A binder for this site has to solve a mixed chemical problem. Greasy side chains from helices and strands lie close to a lysine, a glutamate and exposed backbone groups, so covering the nonpolar surface risks burying polar atoms without a partner. The target is a muconolactone isomerase domain-containing protein from Actinomycetes, and the binder is a nanobody of 124 residues. All structures and binding outcomes described here come from computation, and none has been measured.

Target sequence: MPTFMVIATFDPETDLPQMKSVIAEEVAQVKVLQGEGRLTSLHISSARGTVFLGILAEDAAEAQATVQTLPMAKWWAIDVYPTDQPPA

Starting nanobody: QVKLEESGGGSVQTGGSLRLTCAASGRTDSIIAMGWFRQAPGKEREFVSGIGVIYLGEGYADSVKGRFTISRDNAKNTVDLQMNSLKPEDTAIYYCAASTNIRRAFAPEAINYWGQGTQVTVSS

In silico complex, binder last:
């Protein structure tokens, strides 16, 4: 099953009070996806308002749907990249 | 409006410690990051440390890594900067900063609110 790199960038017009109100739910869903093995890595760029998620999925549509289960995804512009392991 | 009030500044010998506190009051529901900048005489204001909600994390200027620790109390809307192993080069006015900019929370040009500053003096 391939790994996708999903790049999620916050909309500059994000409703900040509402976004803050779902932080607990976001943390909980991240843990669910990690426990299921679907979220394989998580990195952030605070300087760019950007979250980098490694997603295990069969295709790009499933990878995007997986990220969209996160409460904060409604404020993200989402780009999905297929990835390959470099040759040994 | 948001008001930022710093406390904890003062004078200390080289190798000493100080703890700065910044309290935010007013309409704080849009604040997503708080932190500290400093300005020494004749120099530009520079980033020291910042902490944000969830995906914004925390960060430190290279010159303070390992010596300074930032922490946040979300319930009180306060941020603390524990400054250990202080050096004369840390002498500056320290400003609390708060941001509502989700894309560039710690960029100095994106800071929405500044405190009045507190003096930290580290003697040899």
């Amino acid at each position: 099953m391939p790994t996708f790199m999903v790049i999620a960038t916050f909309d500059p017009e994000t409703d900040l009070p509402q976004m803050k109100s779902v932080i607990a739910e976001e943390v909980a869903q991240v843990k669910v996806l990690q426990g299921e093995g679907r979220l394989t890595s998580l990195h952030i760029s605070s300087a760019r308002g950007t979250v980098f998620l490694g997603i295990l999925a069969e295709d790009a549509a499933e990878a995007q749907a997986t990220v969209q289960t996160l409460p904060m995804a409604k404020w993200w512009a989402i780009d999905v990249y297929p990835t390959d392991q470099p040759p040994a | 409006q948001v008001k930022l009030e710093e406390s904890g500044g003062g004078s200390v010998q080289t190798g000493g410690s100080l703890r700065l506190t910044c309290a935010a009051s007013g309409r704080t529901d849009s604040i997503i990051a708080m932190g500290w900048f400093r300005q020494a005489p004749g120099k530009e204001r520079e980033f020291v440390s910042g902490i944000g909600v969830i995906y914004l994390g925390e960060g430190y200027a290279d010159s303070v890594k390992g010596r300074f620790t930032i922490s946040r109390d979300n319930a009180k809307n306060t941020v603390d900067l524990q400054m250990n192993s202080l050096k004369p080069e840390d002498t500056a006015i320290y400003y609390c900063a708060a941001s509502t900019n989700i894309r560039r929370a710690f960029a100095p040009e994106a800071i929405n609110y500044w405190g009045q500053g507190t003096q930290v003096t580290v003697s040899s």

Residues are numbered sequentially along each chain, without an antibody numbering scheme, and all substitutions are in the binder.

In the starting model, the binder's CDR1 loop lies against the target helix bearing Leu16, Pro17 and Lys20. From CDR2, Tyr55 reaches among the target's Phe10, Leu42, Ile44, Val51, Met72 and Trp76 and hydrogen-bonds to its Glu26. CDR3 meets the target around Phe10 and along the loop that begins at Ser46. This design serves as the current lead until a mutant surpasses it.

Introduced into this binder, I32R+L56Y+I102V is a large predicted setback for binding. In the lead, Ile32 rests on target Leu16 and Lys20, Leu56 on Ser46, and Ile102 on Phe10 and Leu16. The mutant has no reliable docked structure. Arginine could be repelled by the lysine and valine could cover less nonpolar surface, but the effects cannot be separated.

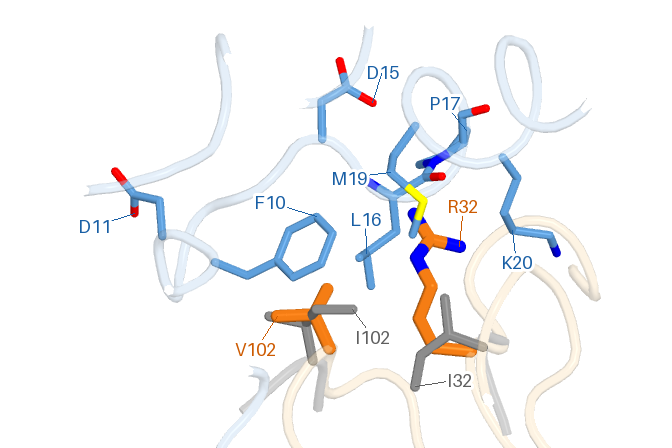
I102V and I32R overlaid on the lead's pose near target Phe10, Leu16 and Lys20, with old side chains gray, new ones orange and target residues blue. Only one of the repeated predictions is pictured each time, with dashes for its possible hydrogen bonds; the discussion ignores those that don't recur across predictions.

Set against the current lead, T28V+L56K+F106L is computed to bind far less well. The backbone of Thr28 normally hydrogen-bonds to target Lys20, while Leu56 and Phe106 both lean on target Ser46. The mutant cannot be placed with confidence, so it is unclear whether the new charge, the missing ring or the lost hydroxyl matters most.

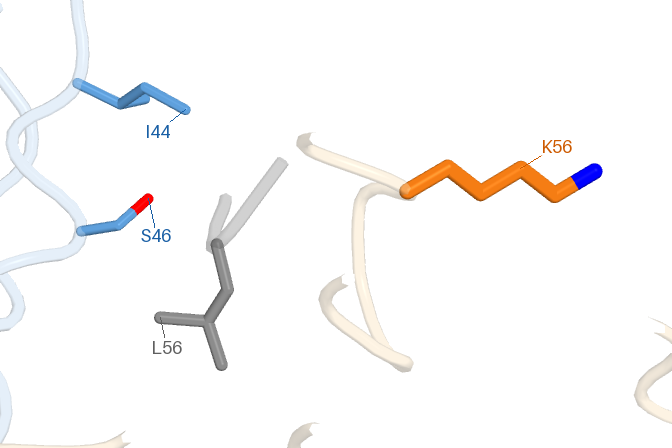
L56K overlaid on the lead's pose beside target Ile44 and Ser46.

The D29L+S30P+R103I mutant is predicted to be a much weaker binder than the current lead. Asp29 and Ser30 of CDR1 touch target Pro17 and Leu16, respectively. Arg103 of CDR3 lies along target Thr9 and Pro12 and hydrogen-bonds to the backbone of Phe10. No dependable pose emerges, perhaps because isoleucine has no side-chain donor or because proline constrains CDR1.

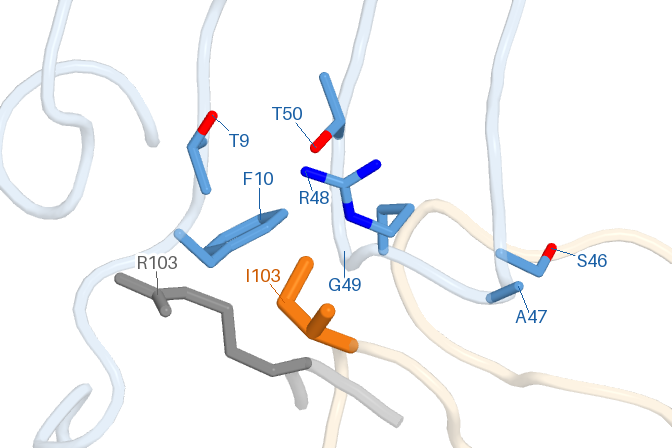
R103I overlaid on the lead's pose near target Thr9, Phe10, Arg48 and Gly49.

Taken as a whole, D29Y+I32V+R103K is expected to bind much less tightly than the current lead. Lysine keeps the charge of Arg103 but lacks its flat guanidinium group, and valine offers target Leu16 less surface than Ile32 does. With a bulky tyrosine also arriving near target Pro17 and the docking uncertain, this is no clean test of lysine.

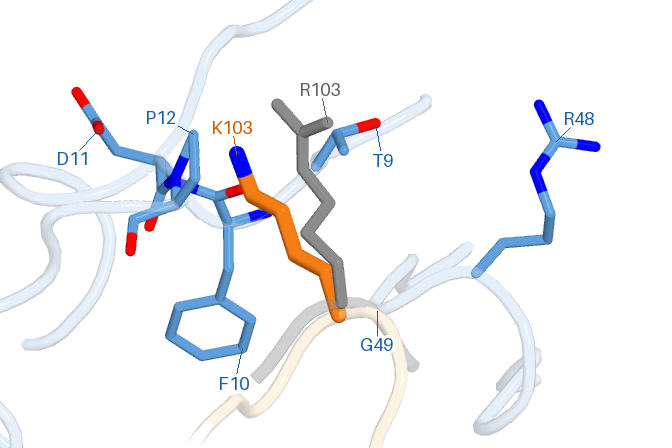
R103K overlaid on the lead's pose near target Thr9, Phe10 and Pro12.

The predicted binding verdict on T28E+F106L is a sharp decline. Thr28 holds target Lys20 through its backbone, which glutamate could in principle also do, while leucine removes the ring next to target Ser46. The model finds no convincing arrangement. Both mutants carrying F106L fare badly, although both also alter position 28.

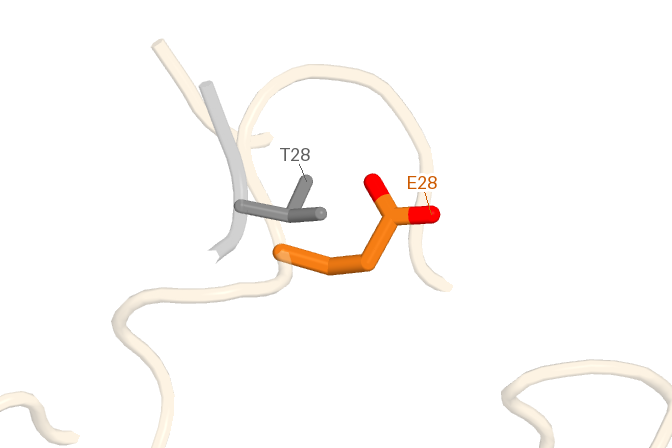
T28E, with no target residue near enough to be drawn.

Introducing L56M+G57Y+I102T brings a severe loss of predicted binding. Methionine replaces the leucine at target Ser46, and a large ring replaces Gly57, which only grazes target Ile44 and Ser46. Threonine puts a hydroxyl where Ile102 meets target Phe10 and Leu16. Crowding or an unpartnered polar group could be responsible, but there is no trustworthy pose to check.

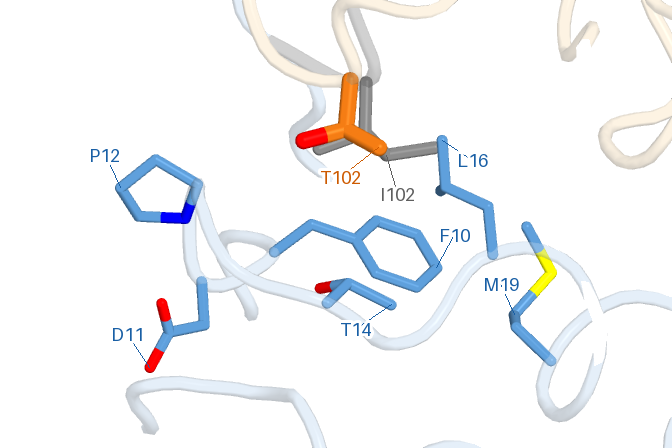
I102T overlaid on the lead's pose near target Phe10, Leu16 and Met19.

Compared with the current lead, I31D+Y55M+I102V proves far inferior in modelled binding. Methionine can offer nonpolar contact at position 55, but it lacks the ring and the hydroxyl that reaches target Glu26. The mutant also adds a charge at position 31, whose backbone binds target Lys20, and shortens Ile102. Its position on the target remains unresolved.

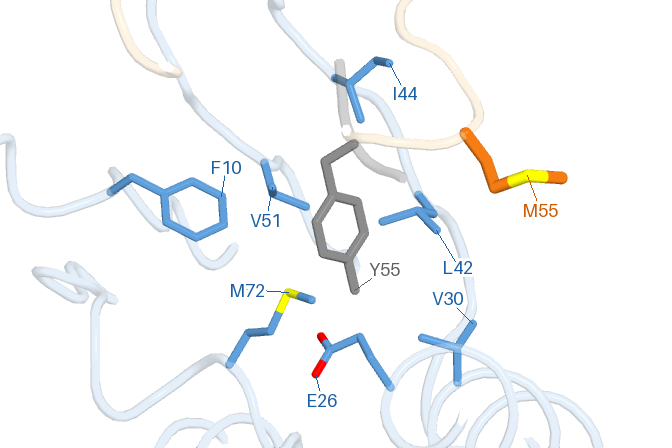
Y55M overlaid on the lead's pose among target Phe10, Glu26, Ile44 and Val51.

The Y55I+R103M mutant is computed to be a far weaker binder than the current lead. Both substitutions exchange a hydrogen-bonding side chain for a nonpolar one, removing the groups that serve target Glu26 and the backbone of target Phe10. No credible complex results, which suggests that greasiness alone cannot stand in for at least one of these residues.

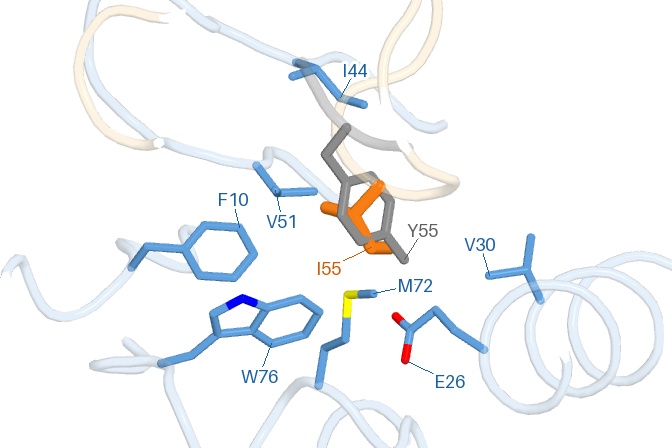
Y55I near target Phe10, Glu26, Ile44 and Trp76.

Taken together, V53D+I54V+L56G is expected to bind more tightly than the current lead. Val53 rested on target Ile23, whereas Asp53 forms a salt bridge with target Lys20. Position 54 leaves target Ile23 and Glu26 for Phe10, Met19 and Ile44, keeping Met72, and Gly56 gives up the contacts with Ser46.

Elsewhere, Tyr55 trades target Phe10 for Val30, and Ile102 gains contact with target Pro12 and a backbone hydrogen bond to Gly49. CDR1 loses the links from Asp29 to target Lys20 and from Ser30 to Leu16. The new charge pair is an appealing explanation, but a smaller, more flexible CDR2 may also settle better. All three substitutions are carried forward.

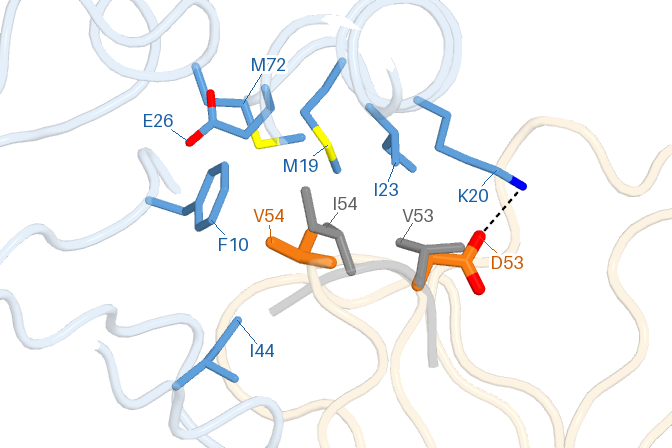
I54V and V53D near target Phe10, Met19, Lys20 and Ile23.

For G52S+G57A+E109D, the computed verdict is improved binding. The methyl group of Ala57 now rests on target Ile44, which glycine only brushed, suggesting that a small side chain fills available space. Ser52 still has only glancing contact with target Ser46, and position 109 has no lasting contact before or after.

Asp29 recovers its backbone bond to target Lys20, Ile32 reaches Met19, and Arg103 bonds to the Phe10 backbone. Val54, however, loses target Met19, Ile44 and Met72. No single substitution can take the credit, and all three enter the current lead.

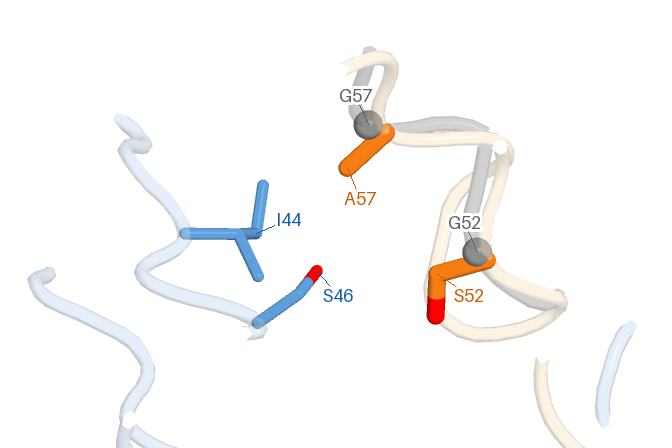
G57A and G52S beside target Ile44 and Ser46.

Introduced into this lead, I31V+F106Y is a predicted improvement for binding. Val31 keeps the backbone hydrogen bond to target Lys20. Tyr106 covers target Ala47 as well as the Ser46 that phenylalanine touched, and a hydroxyl-tipped ring plausibly suits this fairly polar loop. Ile102 picks up contact with target Pro12, while Arg103 loses its packing on Phe10 and Ala105 its contacts with Ser46. Both substitutions are kept, their separate contributions unknown.

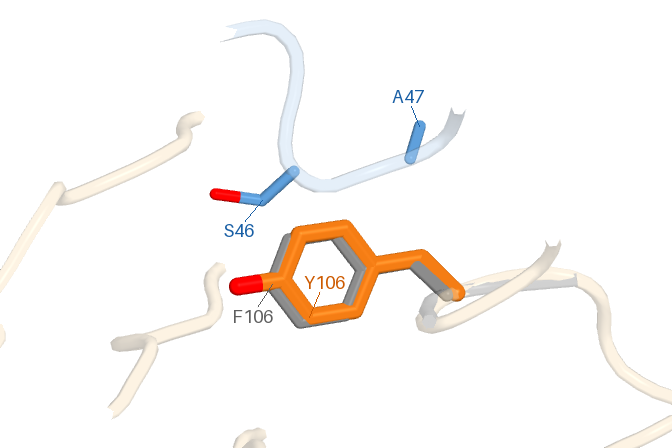
F106Y beside target Ser46 and Ala47.

When D29K+I32L+Y55F is set against the current lead, its predicted binding is far inferior. Phe55 stays against target Glu26, Val30 and Ile44, but loses the hydrogen bond to Glu26 and the contacts with Leu42 and Val51. Leu32 still touches target Leu16. Lys29 keeps the backbone bond to target Lys20 but leaves Pro17. An unpartnered glutamate is a likely cost, and the added positive charge near Lys20 may be another.

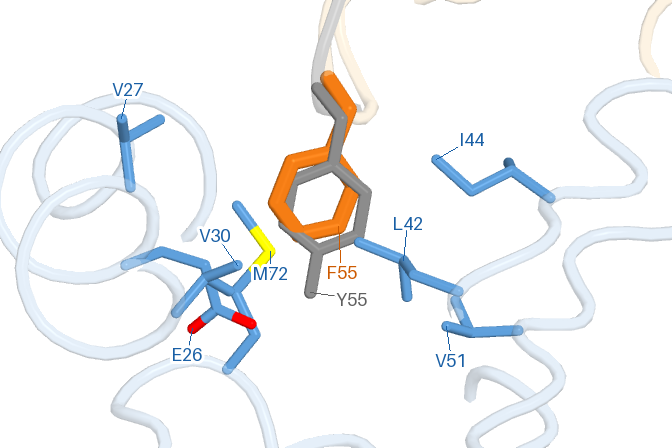
Y55F among target Glu26, Val30, Leu42, Ile44 and Val51.

The S30Y+D53G+Y55E mutant is modelled as a much weaker binder than the current lead. Glycine removes the carboxylate paired with target Lys20, and Glu55 would bring a negative charge toward target Glu26 and its nonpolar neighbors. Tyr30 adds bulk where serine scarcely meets the target helix. The electrostatics look unfavorable, though no reliable structure is available to confirm this.

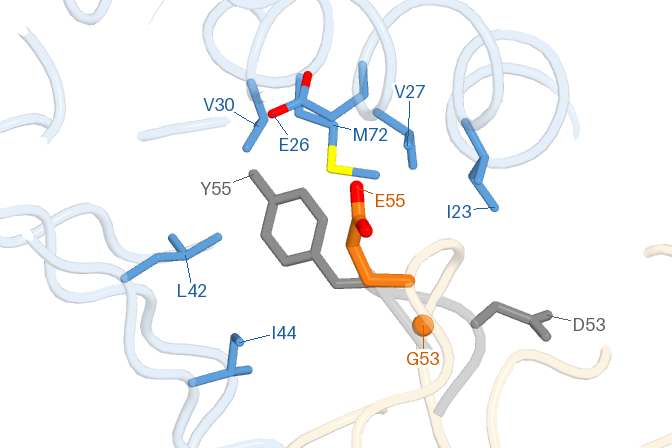
Y55E and D53G overlaid on the lead's pose near target Ile23, Glu26, Val30 and Ile44.

As a pair, Y55I+I102L is expected to bind far less tightly than the current lead. Isoleucine has neither the reach nor the hydroxyl with which Tyr55 engages target Glu26. Leucine moves the branch point of a side chain seated against target Phe10, Pro12 and Leu16. The docking is uncertain, as it was for the earlier mutant with Ile55.

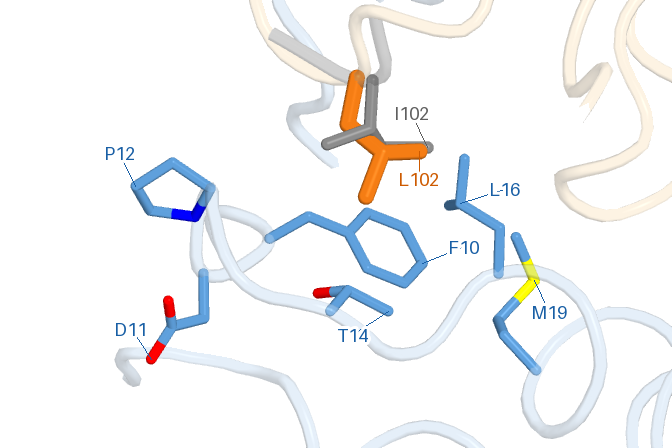
I102L near target Phe10, Pro12, Leu16 and Met19.

The modelled verdict on D53Y+Y55K is greatly worsened binding. Tyr53 cannot form the salt bridge to target Lys20. Lys55 might pair with target Glu26, but would carry its charge among Val30, Leu42, Ile44 and Val51, where shedding water is costly. The model settles on no firm binding mode.

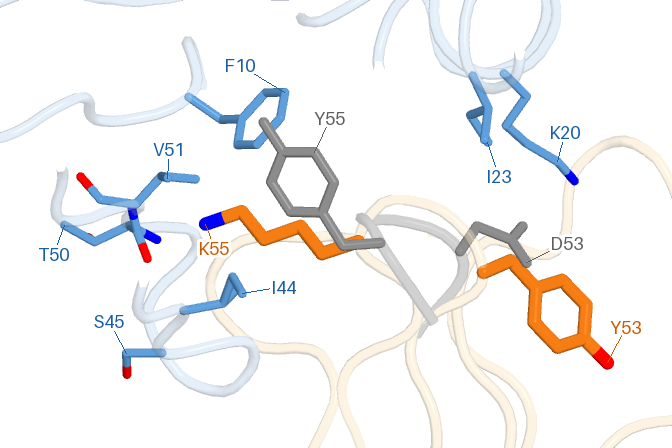
Y55K and D53Y overlaid on the lead's pose near target Phe10, Lys20, Ile23 and Ile44.

Introduced into the current lead, S52N+Y55F+I102L is a major setback for predicted binding. Asn52 now presses on target Ser46, and Tyr106 loses that contact. Leu102 exchanges target Pro12 for Thr14 and Met19, retaining Phe10, Leu16 and the bond to Gly49. Val54 gains target Met19, and Ala105 a backbone bond to Ala47.

Phe55 lies against target Phe10, Ile44 and Val51, away from Glu26, Val30 and Leu42. The added contacts evidently do not compensate. Both Phe55 mutants lack the bond to Glu26, which points to the tyrosine hydroxyl without isolating it.

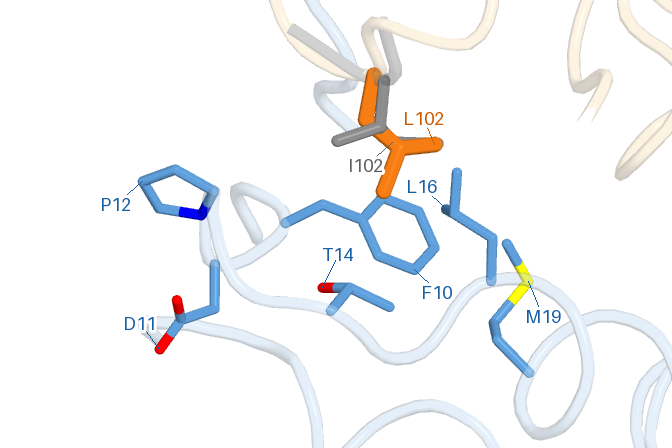
I102L among target Phe10, Thr14, Leu16 and Met19.

Against the current lead, Y55K+R104W is computed to be far inferior in binding. Arg104 has only fleeting contact with target Ala47, and the mutant yields no dependable geometry. Lysine at position 55 fares poorly here even with Asp53 intact. This fits a pocket that prefers a neutral ring, although the bulky tryptophan may contribute.

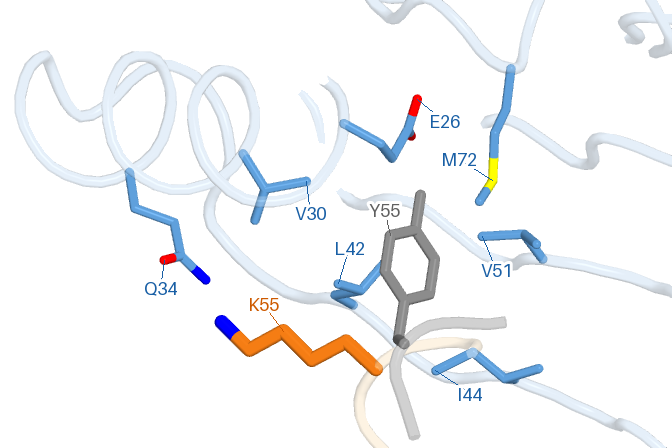
Y55K overlaid on the lead's pose near target Glu26, Val30, Leu42 and Ile44.

The S52I+Y106D mutant is predicted to be a much weaker binder than the current lead. Ile52 makes fuller contact than serine, reaching target Ile44 and Ser46, while Asp106 keeps Ala47 but loses Ser46. Arg103 shifts its hydrogen bonding from the target's Phe10 backbone to that of Arg48. Ile102 leaves target Pro12, and Ala105 gains a backbone bond to Ser46. The bulkier residue or the lost ring may be pushing CDR3 into a less favorable position.

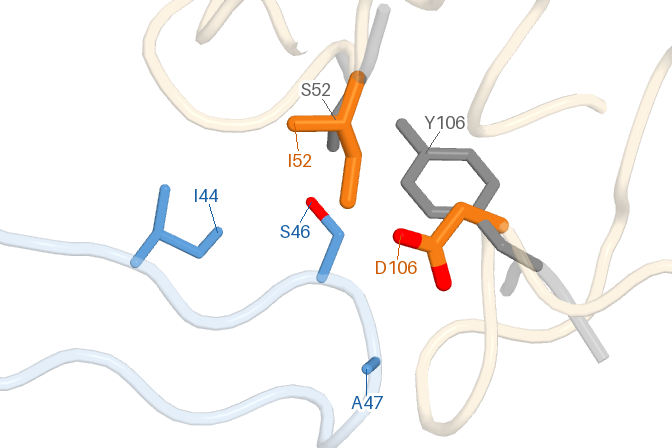
Y106D and S52I beside target Ile44, Ser46 and Ala47.

The best design overall is therefore the one carrying I31V+G52S+V53D+I54V+L56G+G57A+F106Y+E109D. Its predicted binding is far better than that of the starting nanobody, and its interface is modelled with confidence.

Final nanobody: QVKLEESGGGSVQTGGSLRLTCAASGRTDSVIAMGWFRQAPGKEREFVSGISDVYGAEGYADSVKGRFTISRDNAKNTVDLQMNSLKPEDTAIYYCAASTNIRRAYAPDAINYWGQGTQVTVSS

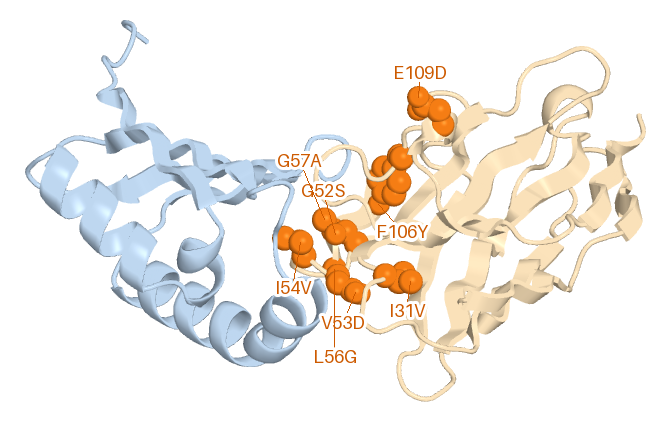
The whole final complex, with the target pale blue, the binder pale orange and the side chains that differ from the start as orange spheres.

Because every mutant combines substitutions, what this target wants is inferred from recurring patterns. Most consistently, the predictions favor tyrosine at binder position 55, with its ring against target Val30, Leu42, Ile44 and Val51 and its hydroxyl bonded to Glu26. Around it they favor a compact CDR2: aspartate at 53 for target Lys20, valine at 54 against Phe10, alanine at 57 against Ile44, and small residues at 52 and 56.

In CDR1, the favored arrangement presents the backbone of residues 28, 29 and 31 to target Lys20 and sets Ile32 against Leu16. In CDR3, it keeps Ile102 against target Phe10, Pro12 and Leu16, Arg103 bonded to the Phe10 backbone, and an aromatic ring at 106, tyrosine in the best design, over Ser46 and Ala47.

The predictions disfavor the combinations that replace Tyr55, Ile102 or Arg103, even conservatively. They also argue against removing the acid at 53 or the ring at 106, adding positive charge to CDR1 near target Lys20, and placing bulky side chains at 52 or 57.